Nanobody replacements at a loop-rich site on dihydrofolate reductase

An aspartate stood out at this site on dihydrofolate reductase from Eubacteriales. It sat in a proline-rich loop and offered both its side chain and its backbone to the starting nanobody. All structures here were modeled, and every effect on binding is a prediction, not a measurement.

Target sequence: MGKIVLYLAMSVDGYIADEQGGVGWLGGDGSEPDAPGSYPAFYETVDTIVMGWTTYRQIVTELSPDSWPYEGRPCYVVTHRQEEDQEGICFWNGELTALADKLKAEREGNIWICGGASVAGQLLKEGRIDKLWLSVIPTVLGKGVRLYPELGPELPLKLVGTEHYNGIVDLVYEKR

Starting nanobody: EVQLVESGGGLVQAGGSLRLSCVASGIDVGVRSMAWYRQPPGNERDWVATIVGVYANYADSVKGRFTVSRDNAKNTLYLQMNSLEPEDTATYYCWDSTRKIWGQGTLVTVSS

A model of the two together, with the target as the first chain:
Amino acid sequence: MGKIVLYLAMSVDGYIADEQGGVGWLGGDGSEPDAPGSYPAFYETVDTIVMGWTTYRQIVTELSPDSWPYEGRPCYVVTHRQEEDQEGICFWNGELTALADKLKAEREGNIWICGGASVAGQLLKEGRIDKLWLSVIPTVLGKGVRLYPELGPELPLKLVGTEHYNGIVDLVYEKR
Amino acid sequence: EVQLVESGGGLVQAGGSLRLSCVASGIDVGVRSMAWYRQPPGNERDWVATIVGVYANYADSVKGRFTVSRDNAKNTLYLQMNSLEPEDTATYYCWDSTRKIWGQGTLVTVSS
């Protein structure tokens, strides 16, 4: 049975993008500028990728315009738009929680919630995140797109891992 | 065996552009932490840029002028260099941060 993993970077003060949706601030403090970090090891565990439309568009137009970066892993793009599926990319118009439940039942490896705030926040609110893996970037952004929506009750967490590299601190939590 | 082979270097006038390629075998560039370094004549290797996943970071001296990208189908890492200055003259190296493997380098000469 698969695990739904929210693996993403955030500022010290809880933002995942600047006010313009930009991610140019995602970097360490330069102490180890070529450190591999946690991404290579994490990505090897990924079976399936889920993202929102805004994240999809940023990837294909800005971050990796030359080629799709996740070839070999099924990707679901959650959107209300009527888009024709591509090889390895499904544009999902149904309920997000239904997709999450479907993928957990069908997959054995990790289901990576790649972003953005809307997809991540909705899955947090609905109790669907099994593991929260945050790379805390050594930047106080001050304003921007917050990771955490108004959730209602507190969500108690258990620390299951931590590491640091290049001034970045990874925090890995599960539900308590 | 992991191998990294850089190409695309050459002579270019200041203000010009060049695109370097790093073709990999034995690793999958799409899942690795990859970097570009450069070695100016008679100097040490300097870090230029690192890419992890879809996110890249740059040395201050090249930020805004250089862009790292990948083409996973071709297992190739790119360095797009714009607005080149004579100070960018160096041998450029591709680096796999995880395996600690260097390429052979490609020479870029920027004339004034």

Numbering runs sequentially along each chain, without an antibody scheme. The aspartate, target D34, was hydrogen bonded by the binder's framework Y37 and by W95 and S97 in CDR3. Binder W47 and T50 met the neighboring target P33. CDR2 lay against hydrophobic target residues, including L26, Y39 and L63, while CDR1 reached target P36 and Y43. This nanobody was the initial working design, the running best on which each candidate was built.

The first candidate carried T98V in CDR3, where the threonine only grazed target P36 and P40. Predicted binding was unchanged, and the replacement was not kept. The valine packed against P40, and binder S33 and N72 gained hydrogen bonds to the target backbone at P36 and W68, respectively. These additions apparently gave little net benefit.

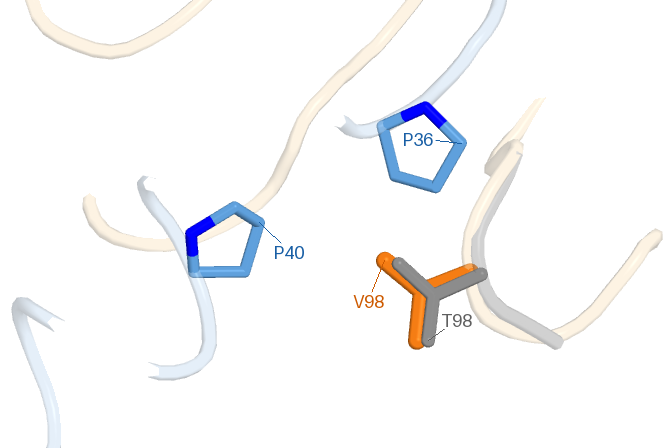
T98V beside target P36 and P40, with the old side chain gray, the new one orange and target residues blue. Here and below, any dashes link polar atoms that lie close in one sampled model; some don't hold up in repeat predictions, and the text doesn't count them.

G30A added a methyl group to a CDR1 glycine that had no consistent contact with the target. It left predicted binding unchanged, so the glycine stayed. The alanine brushed target P69, binder N72 bonded to the backbone of target W68, and binder S97 rested on target P36. The methyl probably sat too far toward the edge to bury much surface.

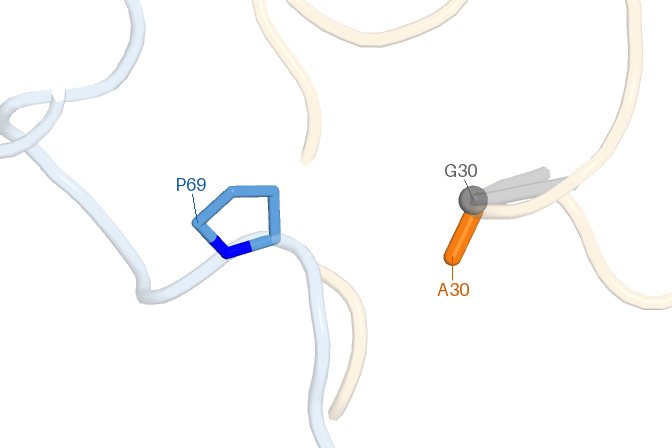
G30A with target P69.

S33D put a carboxylate in CDR1, in place of a serine that lay against target P36. Predicted binding was reduced, and the serine was retained. The aspartate bonded to the backbone of target G37 and touched P40, but binder Y37 lost its packing on target D34, binder W95 its hydrogen bond to D34, and binder T50 its bond to target P33. A second negative charge near D34 may have unsettled the hold on that loop.

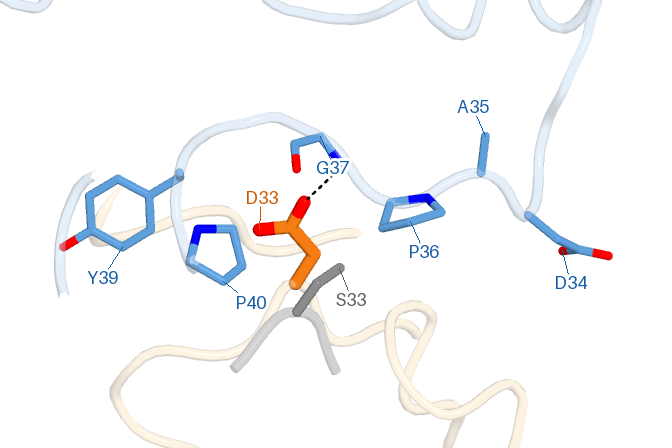
S33D with target D34, P36, G37 and P40 among the residues shown.

In CDR2, V52T exchanged a valine resting on target Y39 for a polar residue of similar shape. With predicted binding unchanged, the working design kept its valine. The threonine still met Y39, and binder S97 picked up contact with target P36. The shared branched shape seemed enough to preserve the fit.

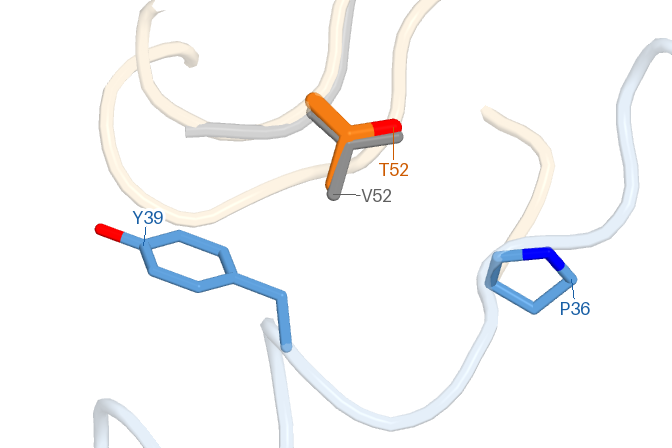
V52T with target P36 and Y39.

Next came G53A, at a CDR2 glycine in faint contact with target Y39. Predicted binding stayed about level, and the alanine was not carried forward. It packed against Y39, while binder S97 again reached target P36. There appeared to be room for a methyl group but little reward for supplying one.

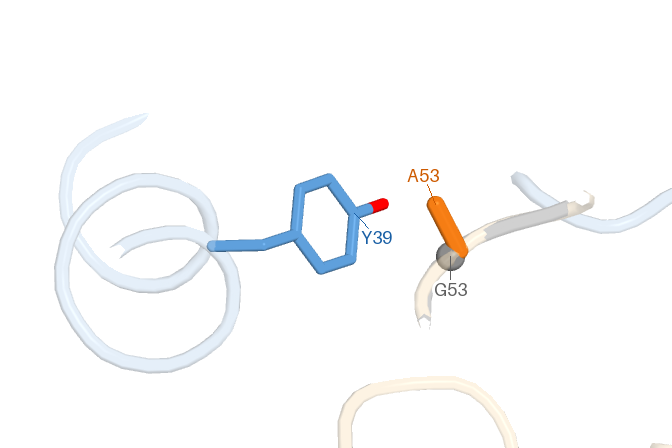
G53A with target Y39.

S97Y replaced the CDR3 serine that lay against target D34 and bonded to its backbone. Predicted binding was greatly reduced, and the candidate was dropped. The tyrosine spread over target P33, D34 and P36 without making that bond, and binder Y37 lost both its bond and its packing with D34. Binder S33 traded packing on P36 for a bond to its backbone, and binder N57 gained packing on target L26. The bulky ring likely disrupted the polar arrangement around D34, at a cost the new contacts could not repay.

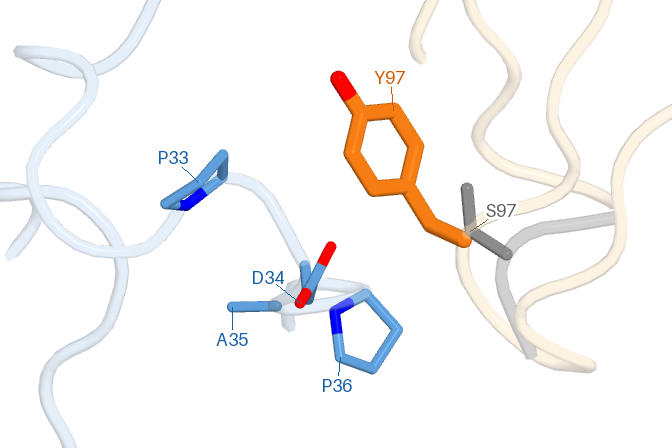
S97Y with target P33, D34, A35 and P36.

G53W placed a tryptophan at the CDR2 glycine that skimmed target Y39. The result was a large reduction in predicted binding, so the glycine remained. No reliable bound arrangement emerged, leaving no contacts to interpret. Since alanine had been tolerated, the likelier problem was the size of the indole rather than the loss of glycine itself.

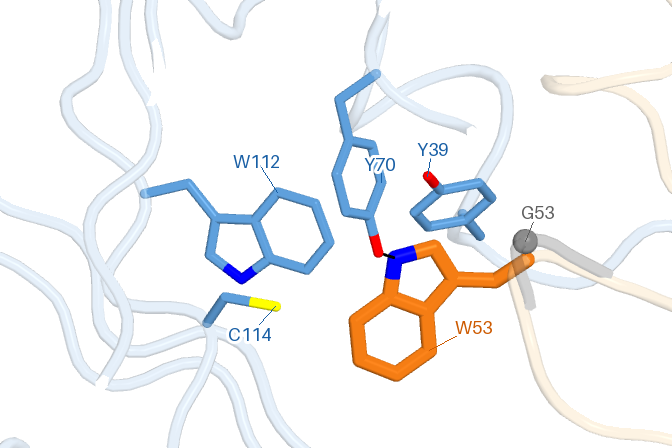
G53W with target Y39, Y70, W112 and C114.

V54Y enlarged the CDR2 valine that sat against target L63 and P69. Predicted binding fell sharply, and the replacement was discarded. The nanobody could not be placed on the target with confidence. A compact hydrophobic side chain suits a leucine and proline surface, and the long aromatic one may not have fitted there.

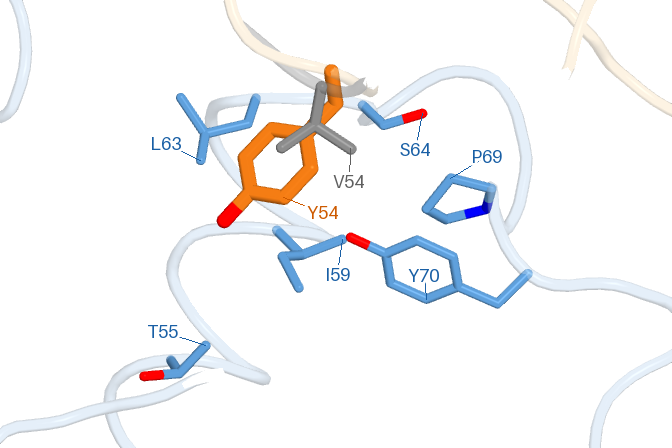
V54Y laid onto the earlier design's pose, with target residues including I59, L63, P69 and Y70.

R32T changed a CDR1 arginine that made no lasting contact with the target. Predicted binding improved, and this candidate became the working design. The threonine made no steady contact either, so the contacts did not explain the gain. An effect on loop shape or overall charge was possible, but remained a guess.

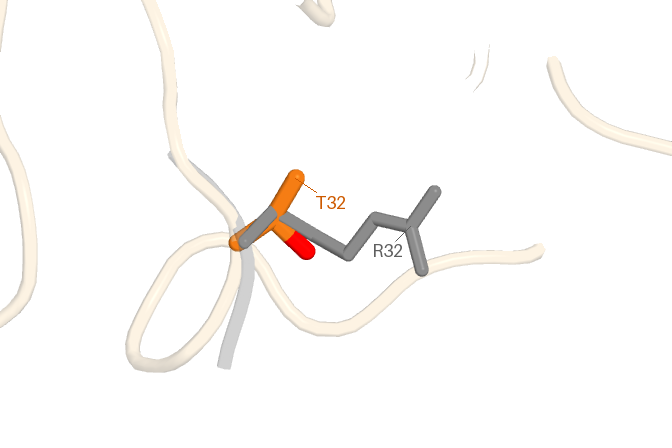
R32T, with no target residue near enough to be drawn.

On the design now carrying T32, N57R replaced a CDR2 asparagine that, in this model, only lightly touched target L26 and G27. It reduced predicted binding and was set aside. The arginine lay on G27 and bonded to the backbone of target P33, while binder T50 lost packing against target D34. The longer side chain may have gained its reach at the expense of the neighboring fit in this design.

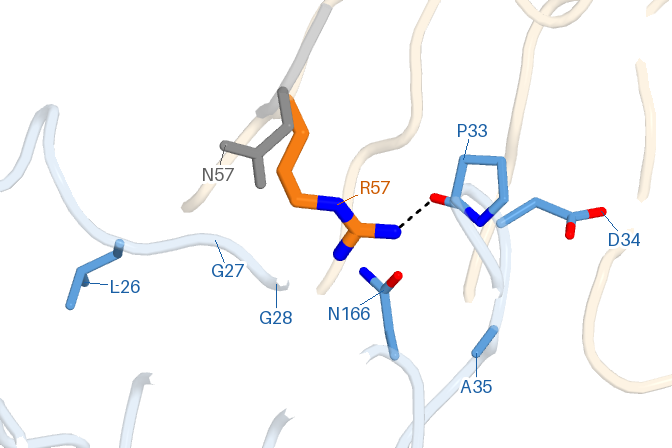
N57R with target residues including L26, G27, P33 and D34.

S97A removed the hydroxyl from the CDR3 serine bonded to the backbone of target D34. Predicted binding was unchanged, and the serine stayed. The alanine packed on D34 without that bond, and binder S33 gained one to the backbone of target P36. Taken with the tyrosine result, this suggested that small size mattered more at position 97 than the hydroxyl did.

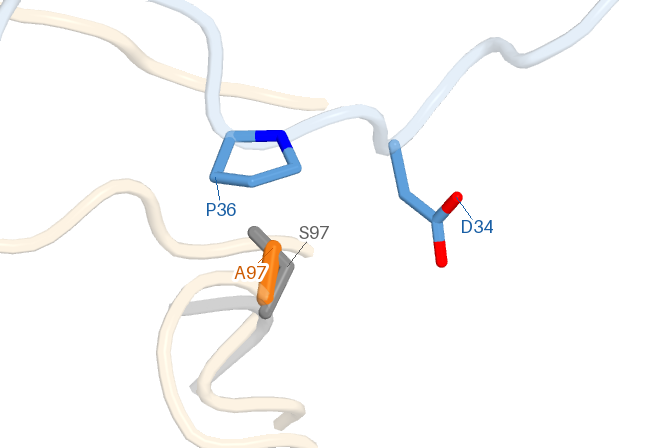
S97A with target D34 and P36.

Y55G took the side chain off the CDR2 tyrosine that covered target V23, L26 and L63. Predicted binding was much reduced, and the working design was left as it stood. The modeled complex had no dependable pose. Removing the ring probably uncovered a hydrophobic patch that anchored the nanobody, and glycine may also have loosened the loop.

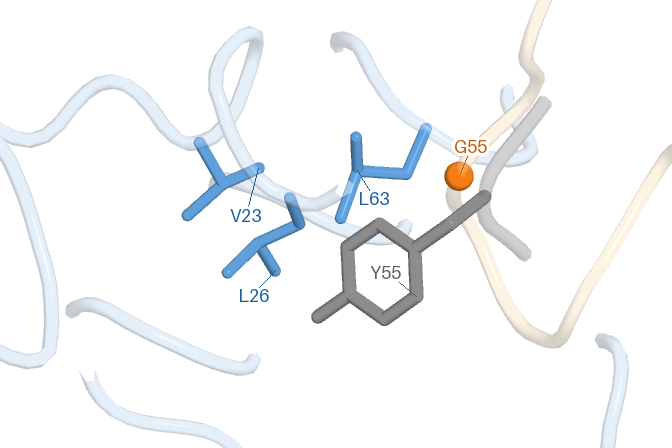
Y55G laid onto the earlier design's pose, with target V23, L26 and L63.

V54P introduced proline at the CDR2 valine in contact with target L63 and P69. A large drop in predicted binding followed, and the valine was kept. The proline touched target P69 and Y70 but no longer L63, and binder T50 lost its packing on target D34. Its ring may have constrained the loop unfavorably. As with tyrosine, a different shape seemed a poor substitute for the valine's fit.

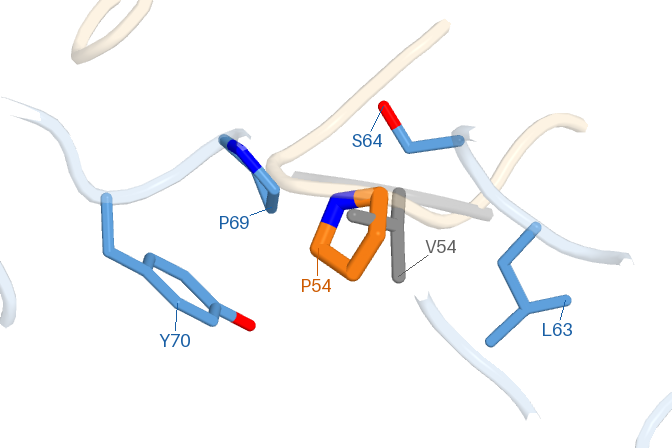
V54P with target L63, S64, P69 and Y70.

Y55F removed the hydroxyl from the CDR2 tyrosine lying across target V23, L26 and L63. Predicted binding held steady, and the replacement was not adopted. Phenylalanine covered the same residues. Set beside the glycine candidate, this pointed to the aromatic ring as the useful part, as would be expected on a nonpolar patch.

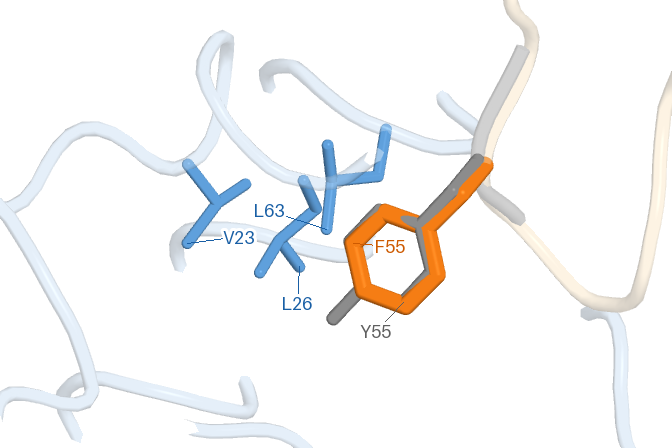
Y55F with target V23, L26 and L63.

V31A shortened the CDR1 valine that leaned on Y43 in a target helix. Predicted binding was improved, and A31 joined T32 in the working design. The alanine still packed against Y43, and binder framework N72 gained a hydrogen bond to the backbone of target P69. The smaller side chain may have let this side of the nanobody settle closer.

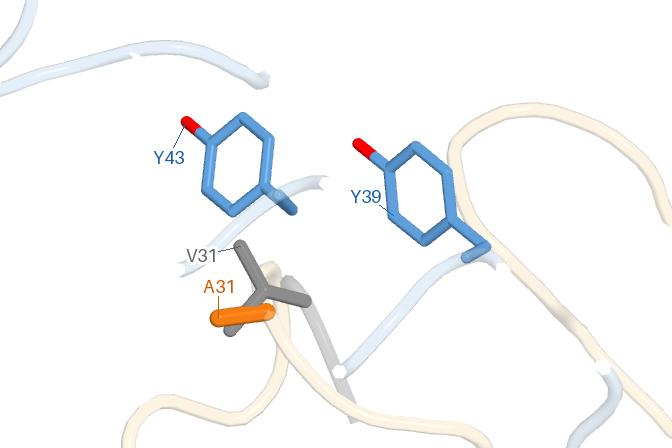
V31A with target Y39 and Y43.

N57R was then tried on the design carrying A31 and T32, where the CDR2 asparagine bonded to the backbone of target L26. Here predicted binding was unchanged, and the asparagine remained. The arginine bonded instead to the target backbone at P33 and A35. Binder W47 gained packing on target D34, and binder T50 and S97 gained bonds to its side chain. In exchange, T50 lost its bond to P33, and S97 lost its packing on D34 and its bond to that backbone. Gains and losses appeared to cancel. Arginine had shifted contacts around this loop in both backgrounds, with no predicted benefit in either.

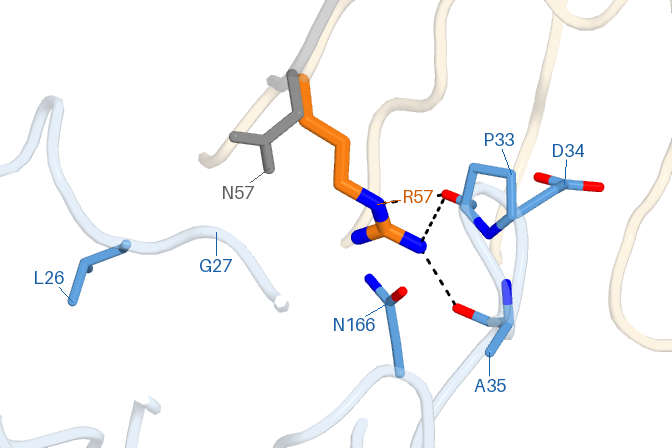
N57R with target residues including L26, P33, D34 and A35.

The best design overall carried V31A and R32T. Its predicted binding was improved over the start, and its interface was modeled with confidence.

Final nanobody: EVQLVESGGGLVQAGGSLRLSCVASGIDVGATSMAWYRQPPGNERDWVATIVGVYANYADSVKGRFTVSRDNAKNTLYLQMNSLEPEDTATYYCWDSTRKIWGQGTLVTVSS

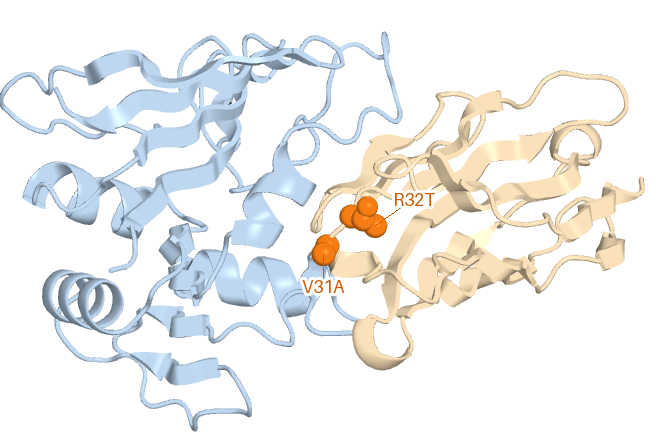
The whole final complex, with the target pale blue, the binder pale orange and the side chains changed by V31A and R32T as orange spheres.

The predictions favored a binder that held the target's D34 loop and the nearby hydrophobic surface together. At the loop, binder Y37 and W95 supplied aromatic side chains able to hydrogen bond to D34, while W47 and T50 held target P33. Binder position 97 suited a small residue, serine or alanine, and the neutral serine at 33 was preferred to aspartate. On the hydrophobic surface, the models favored an aromatic ring at binder position 55 over target V23, L26 and L63, valine at 54 against target L63 and P69, and a small branched residue at 52 on target Y39. Binder N72 added bonds along the target backbone from S67 to P69.

The predicted gains came from smaller side chains in CDR1, alanine at 31 against target Y43 and threonine at 32 with no steady contact. The predictions argued against bulky rings at binder positions 53, 54 and 97, proline at 54, a negative charge at 33 and loss of the ring at 55, and gave no reason to prefer arginine at 57. Added contacts alone seldom helped, and they did not make up for a weakened hold on target D34.